# Tuning a minibinder against a TerB family protein

The target is a TerB family tellurite resistance protein from Bacteroidota.

Target sequence: MSFSDFTTYHGIKVPKVHYLHLIQVARADGKIDRQEMAILHKEGRRFGLTDAEIDNLIEKEKDHQYHPPYSLDDKFEDLFYIAEMMLADDVINDDELRLLRRFAIEVGFDDRAIEILEEVLIGGIRNMESEEELLKKFKTELFKNNG

Starting binder: SRRAEAAEVRRMLRRLLRLRVDEPLDRRVKRALIEAMRAFLRYYRYTERHRGDFSTAVAAEELRLWRELKARWQEFKPLAEEFEARAARRAARQ

The two are predicted to dock like this:
């Protein structure tokens, strides 16, 4: 049983930091459009927040800039949990895909890596694959032509 | 429920601490599982104590505890797999 299977089976909540990172990235252009705001409210309610509490949190986060983690593993972790949040309803729409791609850019991935990430994350999460399995697939594809 | 899951983990941890094992693999599995269960309880207790607190300090500590739990699980999982493989080999000799 993978770590992701273990945490899901026991109903362990993911760290709140991933939601804060999503807010920070959504604000990176200085404003959050209507579709992004809807995504943030949808995801914030899953943490038990009211819409008013979410609005307050989003306002407080205006002074916090996203700082991407250094390691590839930690970069992938951020993306994995963002994608998992978006796919919780088994559907990811174009607005969510656009925000996920913005997140991948802010994390520091280039266009080639982002294409691999989208393929690995979307397909893998739908197939109930674990973070461990998907990280391994991602590294394999990313470094395949490095030899 | 999450409350029931934590109580179950605490009971399992108490049983595991009393379990006497003598084979090297069994000792490694026991130790790794104990550490994973302790990390689970540390994460669970902290997130429950800070439910609804989205401050930077709480978020950072939550992430640290999460990563510790993941690390202890990653150490445990291959040992558990080796233990299961040994058990399968011993059963197949019948």
């Amino acid at each position: 049983m993978s770590f992701s299977d273990f945490t899901t089976y026991h109903g362990i909540k993911v760290p709140k930091v991933h939601y804060l990172h999503l807010i920070q990235v959504a604000r990176a252009d200085g404003k959050i459009d209507r579709q992004e705001m809807a995504i943030l409210h949808k995801e914030g309610r899953r943490f038990g927040l009211t819409d008013a509490e979410i609005d307050n949190l989003i306002e407080k986060e205006k002074d916090h800039q996203y700082h991407p983690p250094y390691s590839l593993d930690d970069k992938f972790e951020d993306l994995f949990y963002i994608a998992e949040m978006m796919l919780a309803d088994d559907v990811i729409n174009d607005d969510e895909l656009r925000l996920l791609r913005r997140f991948a850019i802010e994390v520091g991935f280039d266009d080639r890596a982002i294409e691999i990430l989208e393929e690995v994350l979307i397909g893998g999460i739908r197939n109930m694959e674990s973070e461990e399995e998907l990280l391994k697939k991602f590294k394999t594809e990313l470094f395949k032509n490095n030899g | 429920s999450r409350r029931a899951e934590a109580a179950e983990v605490r009971r399992m941890l108490r049983r595991l601490l009393r379990l006497r094992v003598d084979e090297p693999l069994d000792r490694r599995v026991k130790r790794a599982l104990i550490e994973a269960m302790r990390a689970f309880l540390r994460y669970y207790r902290y997130t429950e104590r800070h439910r609804g607190d989205f401050s930077t300090a709480v978020a950072a500590e939550e992430l640290r505890l999460w990563r510790e739990l993941k690390a202890r699980w990653q150490e445990f999982k291959p040992l558990a797999e080796e233990f299961e493989a040994r058990a399968a080999r011993r059963a197949a000799r019948q």

All structures and binding outcomes here come from computation, not from measurement.

## Round 1: E62→W

The binder mutation E62→W seems to diminish predicted affinity sharply against the starting design, our baseline. E62, on helix 3, packs against target K16, hydrogen-bonds to its backbone and forms a salt bridge with it. Tryptophan is bulky and has no negative charge to offer the lysine, which may explain why no reliable binding arrangement emerges.

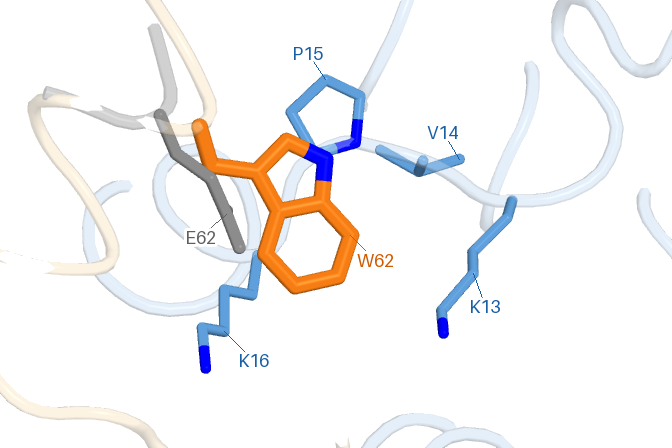
E62→W beside target K13, V14, P15 and K16, with the old side chain gray, the new one orange and target residues blue. These views use one predicted model apiece and draw its polar contacts as dashes; the text goes by what most predictions agree on, which may be fewer bonds.

## Round 2: E62→F

Predicted binding after E62→F is greatly reduced. Phenylalanine's ring can replace neither the salt bridge nor the hydrogen bond to target K16, and the binder's placement becomes uncertain. E62 stays.

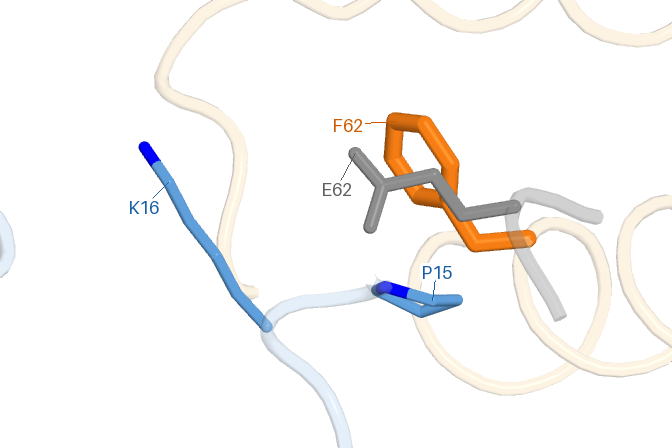
E62→F with target P15 and K16.

## Round 3: F40→L

Carrying F40→L, the modelled complex appears about as stable as the baseline. F40, on helix 2, rests against target F6 and I12, which the smaller leucine only grazes. Binder Y44 now reaches I12, perhaps compensating, while binder R67 stops packing against target D74. The mutation is not kept.

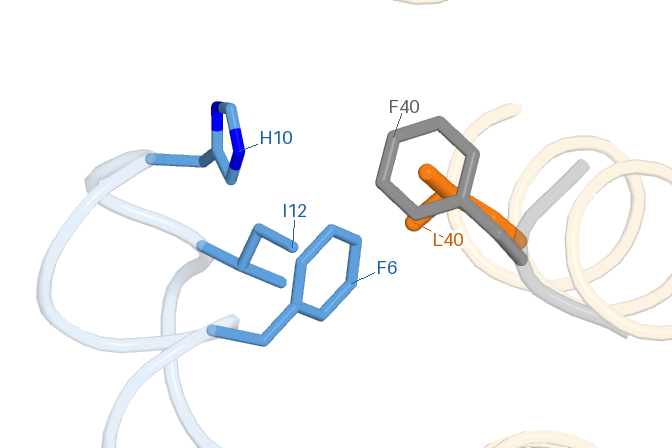
F40→L near target F6, H10 and I12.

## Round 4: A59→Y + R67→P

A59→Y + R67→P seems to weaken predicted affinity severely. In the baseline's helix 3, A59 touches target V17 and R67 forms salt bridges with target D74 and E77. The variant has no dependable docking position. Tyrosine may crowd V17, and proline removes the charge and tends to break helices, but their effects cannot be separated.

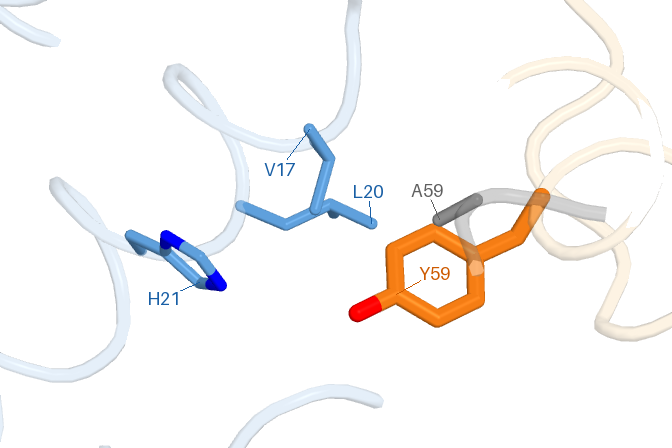
A59→Y beside target V17, L20 and H21.

## Round 5: E62→V

After E62→V, binding is expected to be much weaker, and the complex is again poorly defined. Valine is far smaller than the aromatics tried here, so bulk alone is an unlikely explanation. What they share is the loss of the carboxylate that holds target K16.

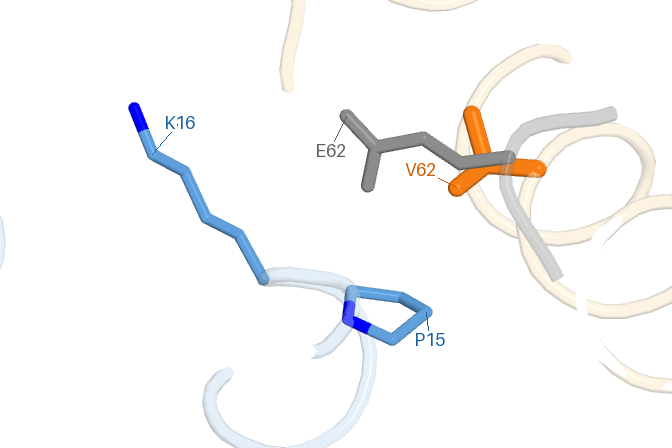
E62→V next to target P15 and K16.

## Round 6: R51→K + E62→A

With R51→K + E62→A, the modelled complex appears less stable than the baseline. Alanine gives up the hold on target K16, and loop residue 51, previously without a lasting contact, only brushes that lysine. Binder D53 gains a backbone hydrogen bond to K16 and binder F54 reaches target Y19, which may cushion the loss. Binder R67 loses its salt bridge to target D74.

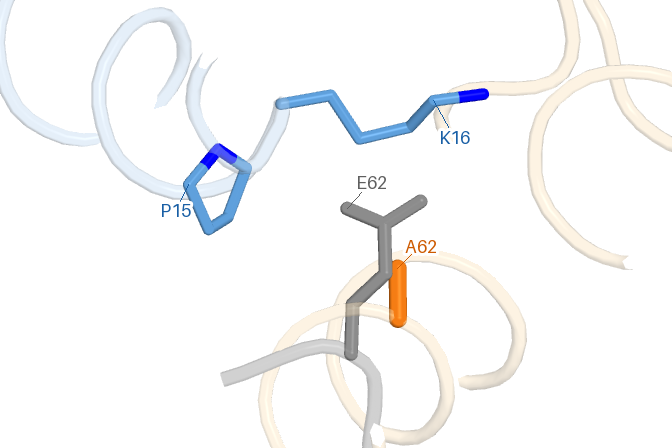
E62→A with target P15 and K16.

## Round 7: E62→Y

E62→Y seems to cut predicted affinity drastically, leaving no trustworthy bound position. Tyrosine can form hydrogen bonds, but a neutral hydroxyl on a large ring is apparently no substitute for a carboxylate at target K16.

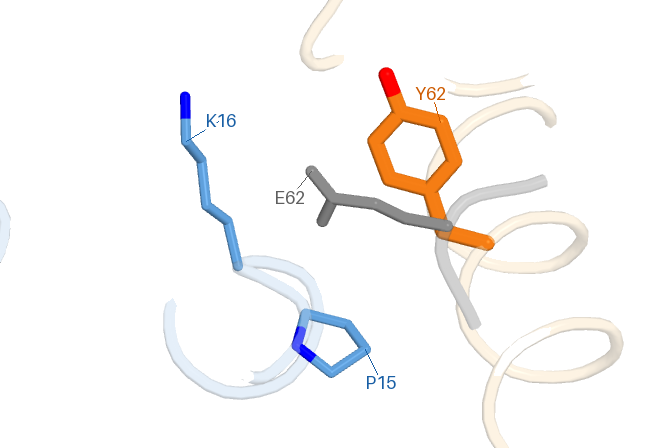
E62→Y beside target P15 and K16.

## Round 8: R67→M + L69→K

Computed binding after R67→M + L69→K is reduced. Methionine loses the salt bridges to target D74 and E77 and only skims E77. Residue 69, also on helix 3, moves from target F3 to I12. The binder shifts: its M12 and L33 meet target F6 and F3, respectively, while its W66 leaves target F3, T7 and V14. Either mutation could be responsible.

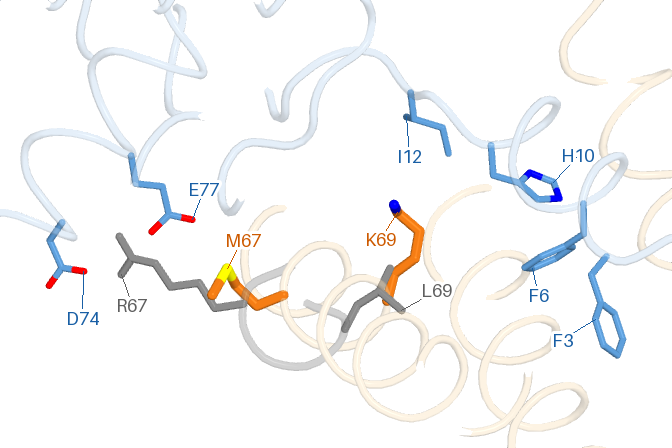
R67→M + L69→K among target F3, F6, I12, D74 and E77.

## Round 9: L63→M

Carrying L63→M, the predicted complex looks about as stable as the baseline. L63, on helix 3, contacts target V17, and the longer, flexible methionine also reaches target P15 and H18. The wider contact brings no clear benefit, so leucine stays.

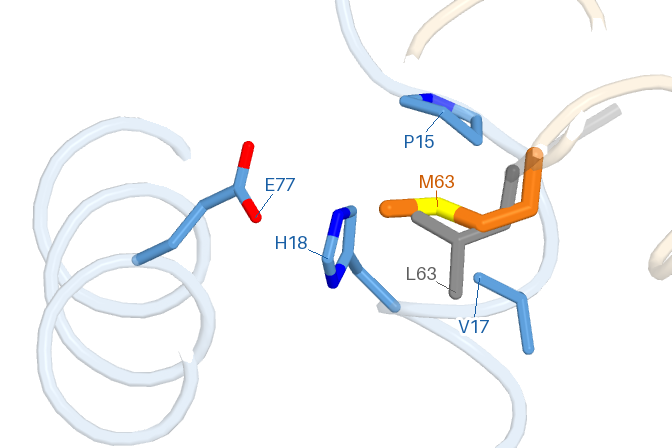
L63→M near target P15, V17, H18 and E77.

## Round 10: F54→L + Q74→M

F54→L + Q74→M seems to lower predicted affinity steeply, and the binder cannot be placed with confidence. In the baseline, loop residue F54 nestles among target K16, L20, F47, L49 and L57, whereas Q74 on helix 3 makes no lasting contact. Leucine may fill this largely hydrophobic patch less well than a ring, though that change is not tested alone.

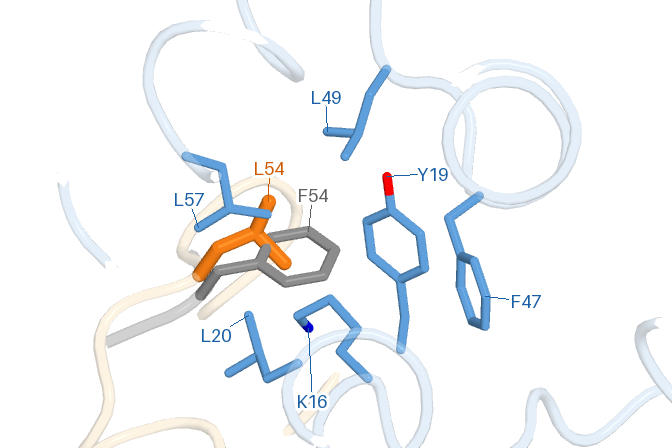
F54→L among target K16, L20, F47, L49 and L57.

## Round 11: D26→G + F54→Y

Predicted binding after D26→G + F54→Y is improved, and this becomes the baseline. Tyrosine keeps an aromatic ring against target K16, L20, L49 and L57, though contact with F47 lapses. Binder residue 26, on helix 2, has no persistent target contact before or after. The contacts do not explain the gain, and neither mutation can take sole credit.

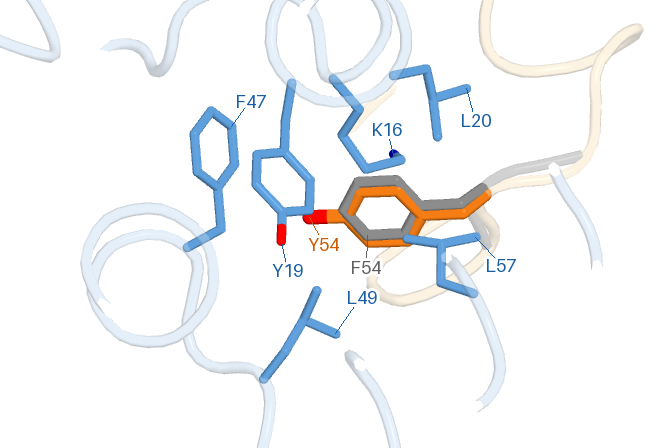
F54→Y among target K16, L20, F47, L49 and L57.

## Round 12: E62→A + W66→M

With E62→A + W66→M, the modelled complex appears far less stable than the new baseline and has no well-defined arrangement. In the baseline, W66 on helix 3 lies against target F3, T7, I12, V14, P15 and Y81 and hydrogen-bonds to E77. Removing its ring along with the salt bridge to target K16 probably weakens neighbouring anchors at once.

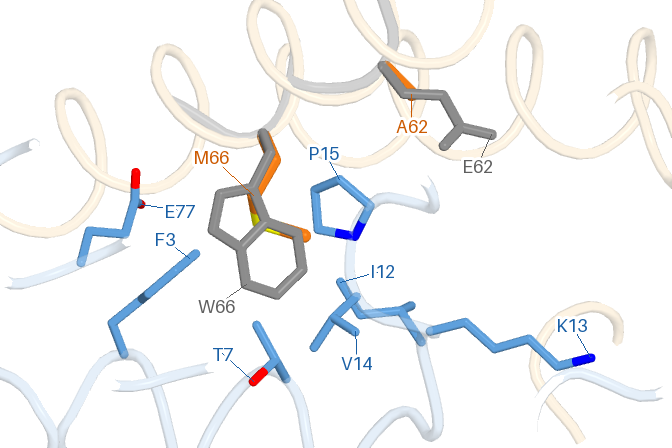
E62→A + W66→M laid onto the earlier design's pose, near target F3, T7, I12, P15 and E77.

## Round 13: L63→Y

L63→Y seems to diminish predicted affinity greatly. Tyrosine keeps target V17, adds P15 and H18, and hydrogen-bonds to E77, while binder Y54 gains target F47. However, binder W66 loses target T7 and V14. The rigid ring may disturb nearby packing in a way that flexible methionine avoids.

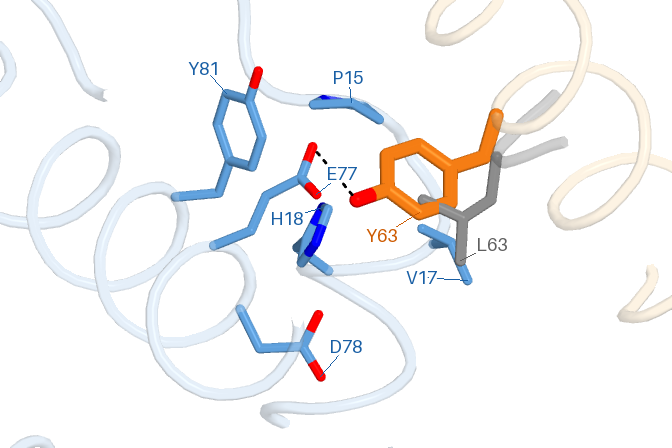
L63→Y beside target P15, V17, H18 and E77.

## Round 14: L63→V

After L63→V, binding is expected to be weaker. Both side chains touch target V17, so the contacts offer no clear reason. Valine is shorter and branches next to the backbone, which may suit the packing or the helix less well.

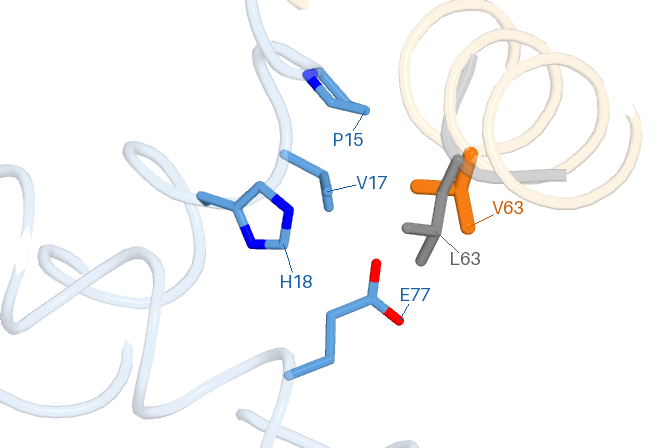
L63→V with target P15, V17, H18 and E77.

## Round 15: W66→H

Carrying W66→H, the modelled complex appears more stable than the baseline, and the mutation joins D26→G + F54→Y. Histidine retains target F3, P15 and Y81 but gives up T7, I12, V14 and the hydrogen bond to E77. Binder Y43 switches its hydrogen bond from the backbone of target K13 to that of I12, and binder F40 leaves I12. A smaller ring may let the helices settle more comfortably.

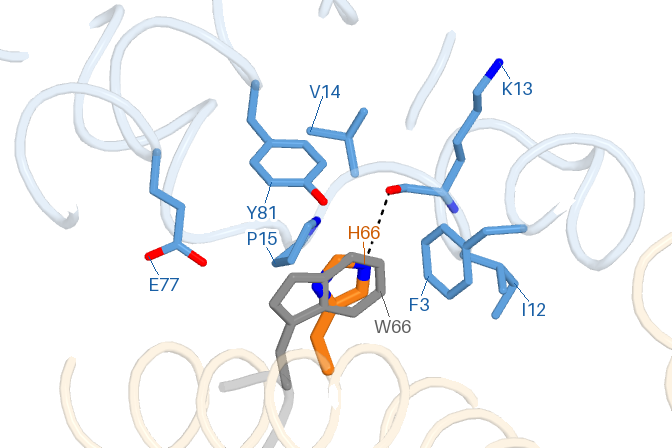
W66→H among target F3, I12, V14, P15, E77 and Y81.

## Round 16: F40→L + L63→I

F40→L + L63→I seems to erode predicted affinity heavily. F40 now packs against target F6 and T7, whereas leucine merely grazes I12. Isoleucine touches target P15 as well as V17. The binder shifts, its Y43 returns to the backbone of target K13, and its L69 loses target F3. F40→L was neutral earlier, so the cost may lie with isoleucine, the changed baseline or the combination.

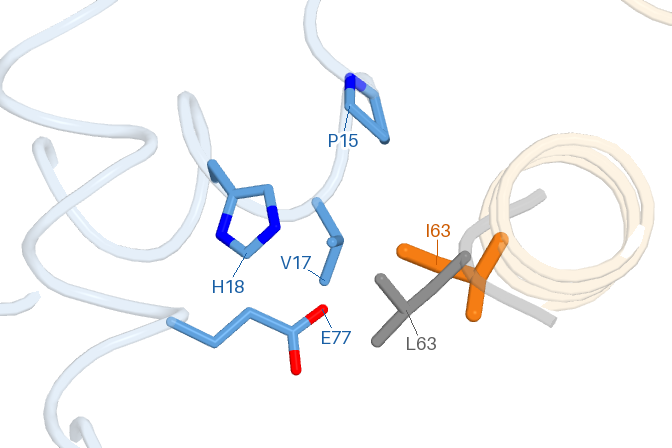
L63→I near target P15, V17, H18 and E77.

## Round 17: E62→L + L63→M

Computed binding after E62→L + L63→M is much reduced, with no convincing bound arrangement. Since L63→M alone was tolerated in the starting design, the likelier cause is that leucine cannot make glutamate's polar contacts with target K16.

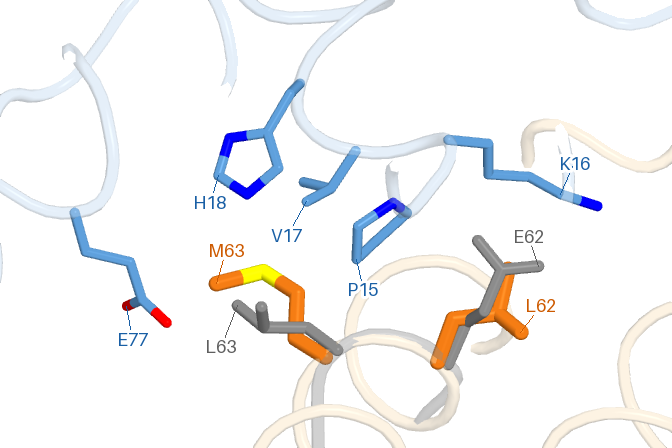
E62→L + L63→M laid onto the earlier design's pose, beside target P15, K16, V17 and H18.

## Round 18: Y43→F + H66→R

With Y43→F + H66→R, the predicted complex appears far less stable than the baseline. On helix 2, phenylalanine still touches target I12 but lacks the hydroxyl that bonded to its backbone. Arginine keeps target F3, P15 and Y81 and adds a hydrogen bond to Y81. Binder E5 and F40 gain target H10, but binder E62 loses its bond to the backbone of target K16. The lost backbone bonds may outweigh the gains, though neither mutation is isolated.

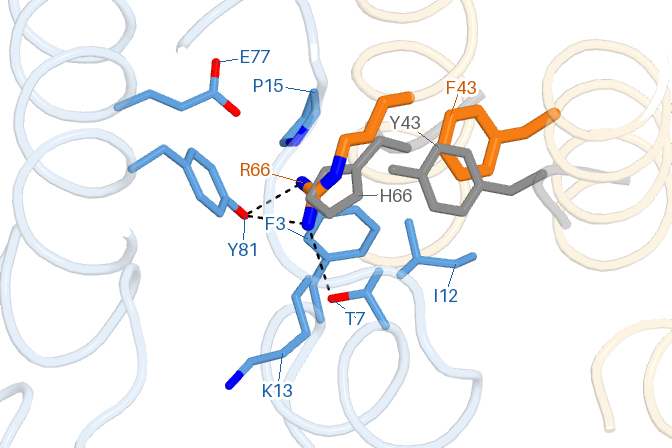
Y43→F + H66→R among target F3, I12, K13, P15 and Y81.

## The final design

The best design comes from round 15. It carries D26→G + F54→Y + W66→H and is predicted to bind far better than the start, with a confidently modelled interface.

Final binder: SRRAEAAEVRRMLRRLLRLRVDEPLGRRVKRALIEAMRAFLRYYRYTERHRGDYSTAVAAEELRLHRELKARWQEFKPLAEEFEARAARRAARQ

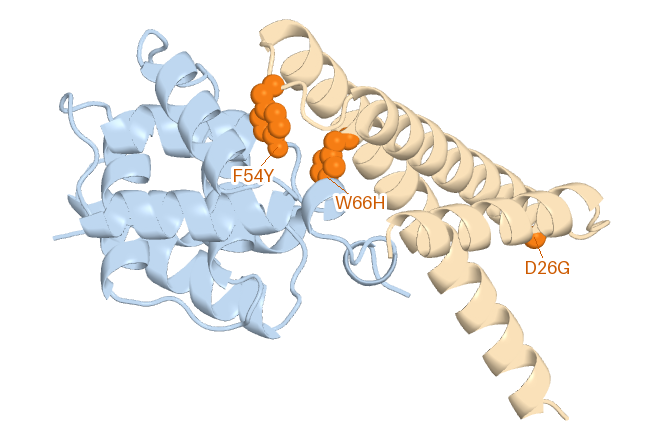
The whole final complex, with the target pale blue, the binder pale orange and side chains that differ from the start as orange spheres.

## What this target wants

The predictions most consistently favor glutamate at binder position 62, paired with target K16. Every variant that replaces it fares worse. They also favor an aromatic ring at binder position 54 against target L20, L49 and L57, with tyrosine doing best in the company of D26→G. At position 66, compact histidine is preferred to tryptophan against target F3, P15 and Y81.

Binder position 63 suits leucine or methionine beside target V17. Evidence from paired mutations also supports keeping binder Y43 for its bond to the target backbone, R67 for target D74 and E77, and F40 and L69 for target F6 and F3, respectively.

The predictions argue against uncharged residues at 62, tyrosine or β-branched residues at 63 and, less certainly, proline in helix 3 or arginine at 66. They favor preserving the polar anchors and fitting each side chain to its site over simply adding contacts.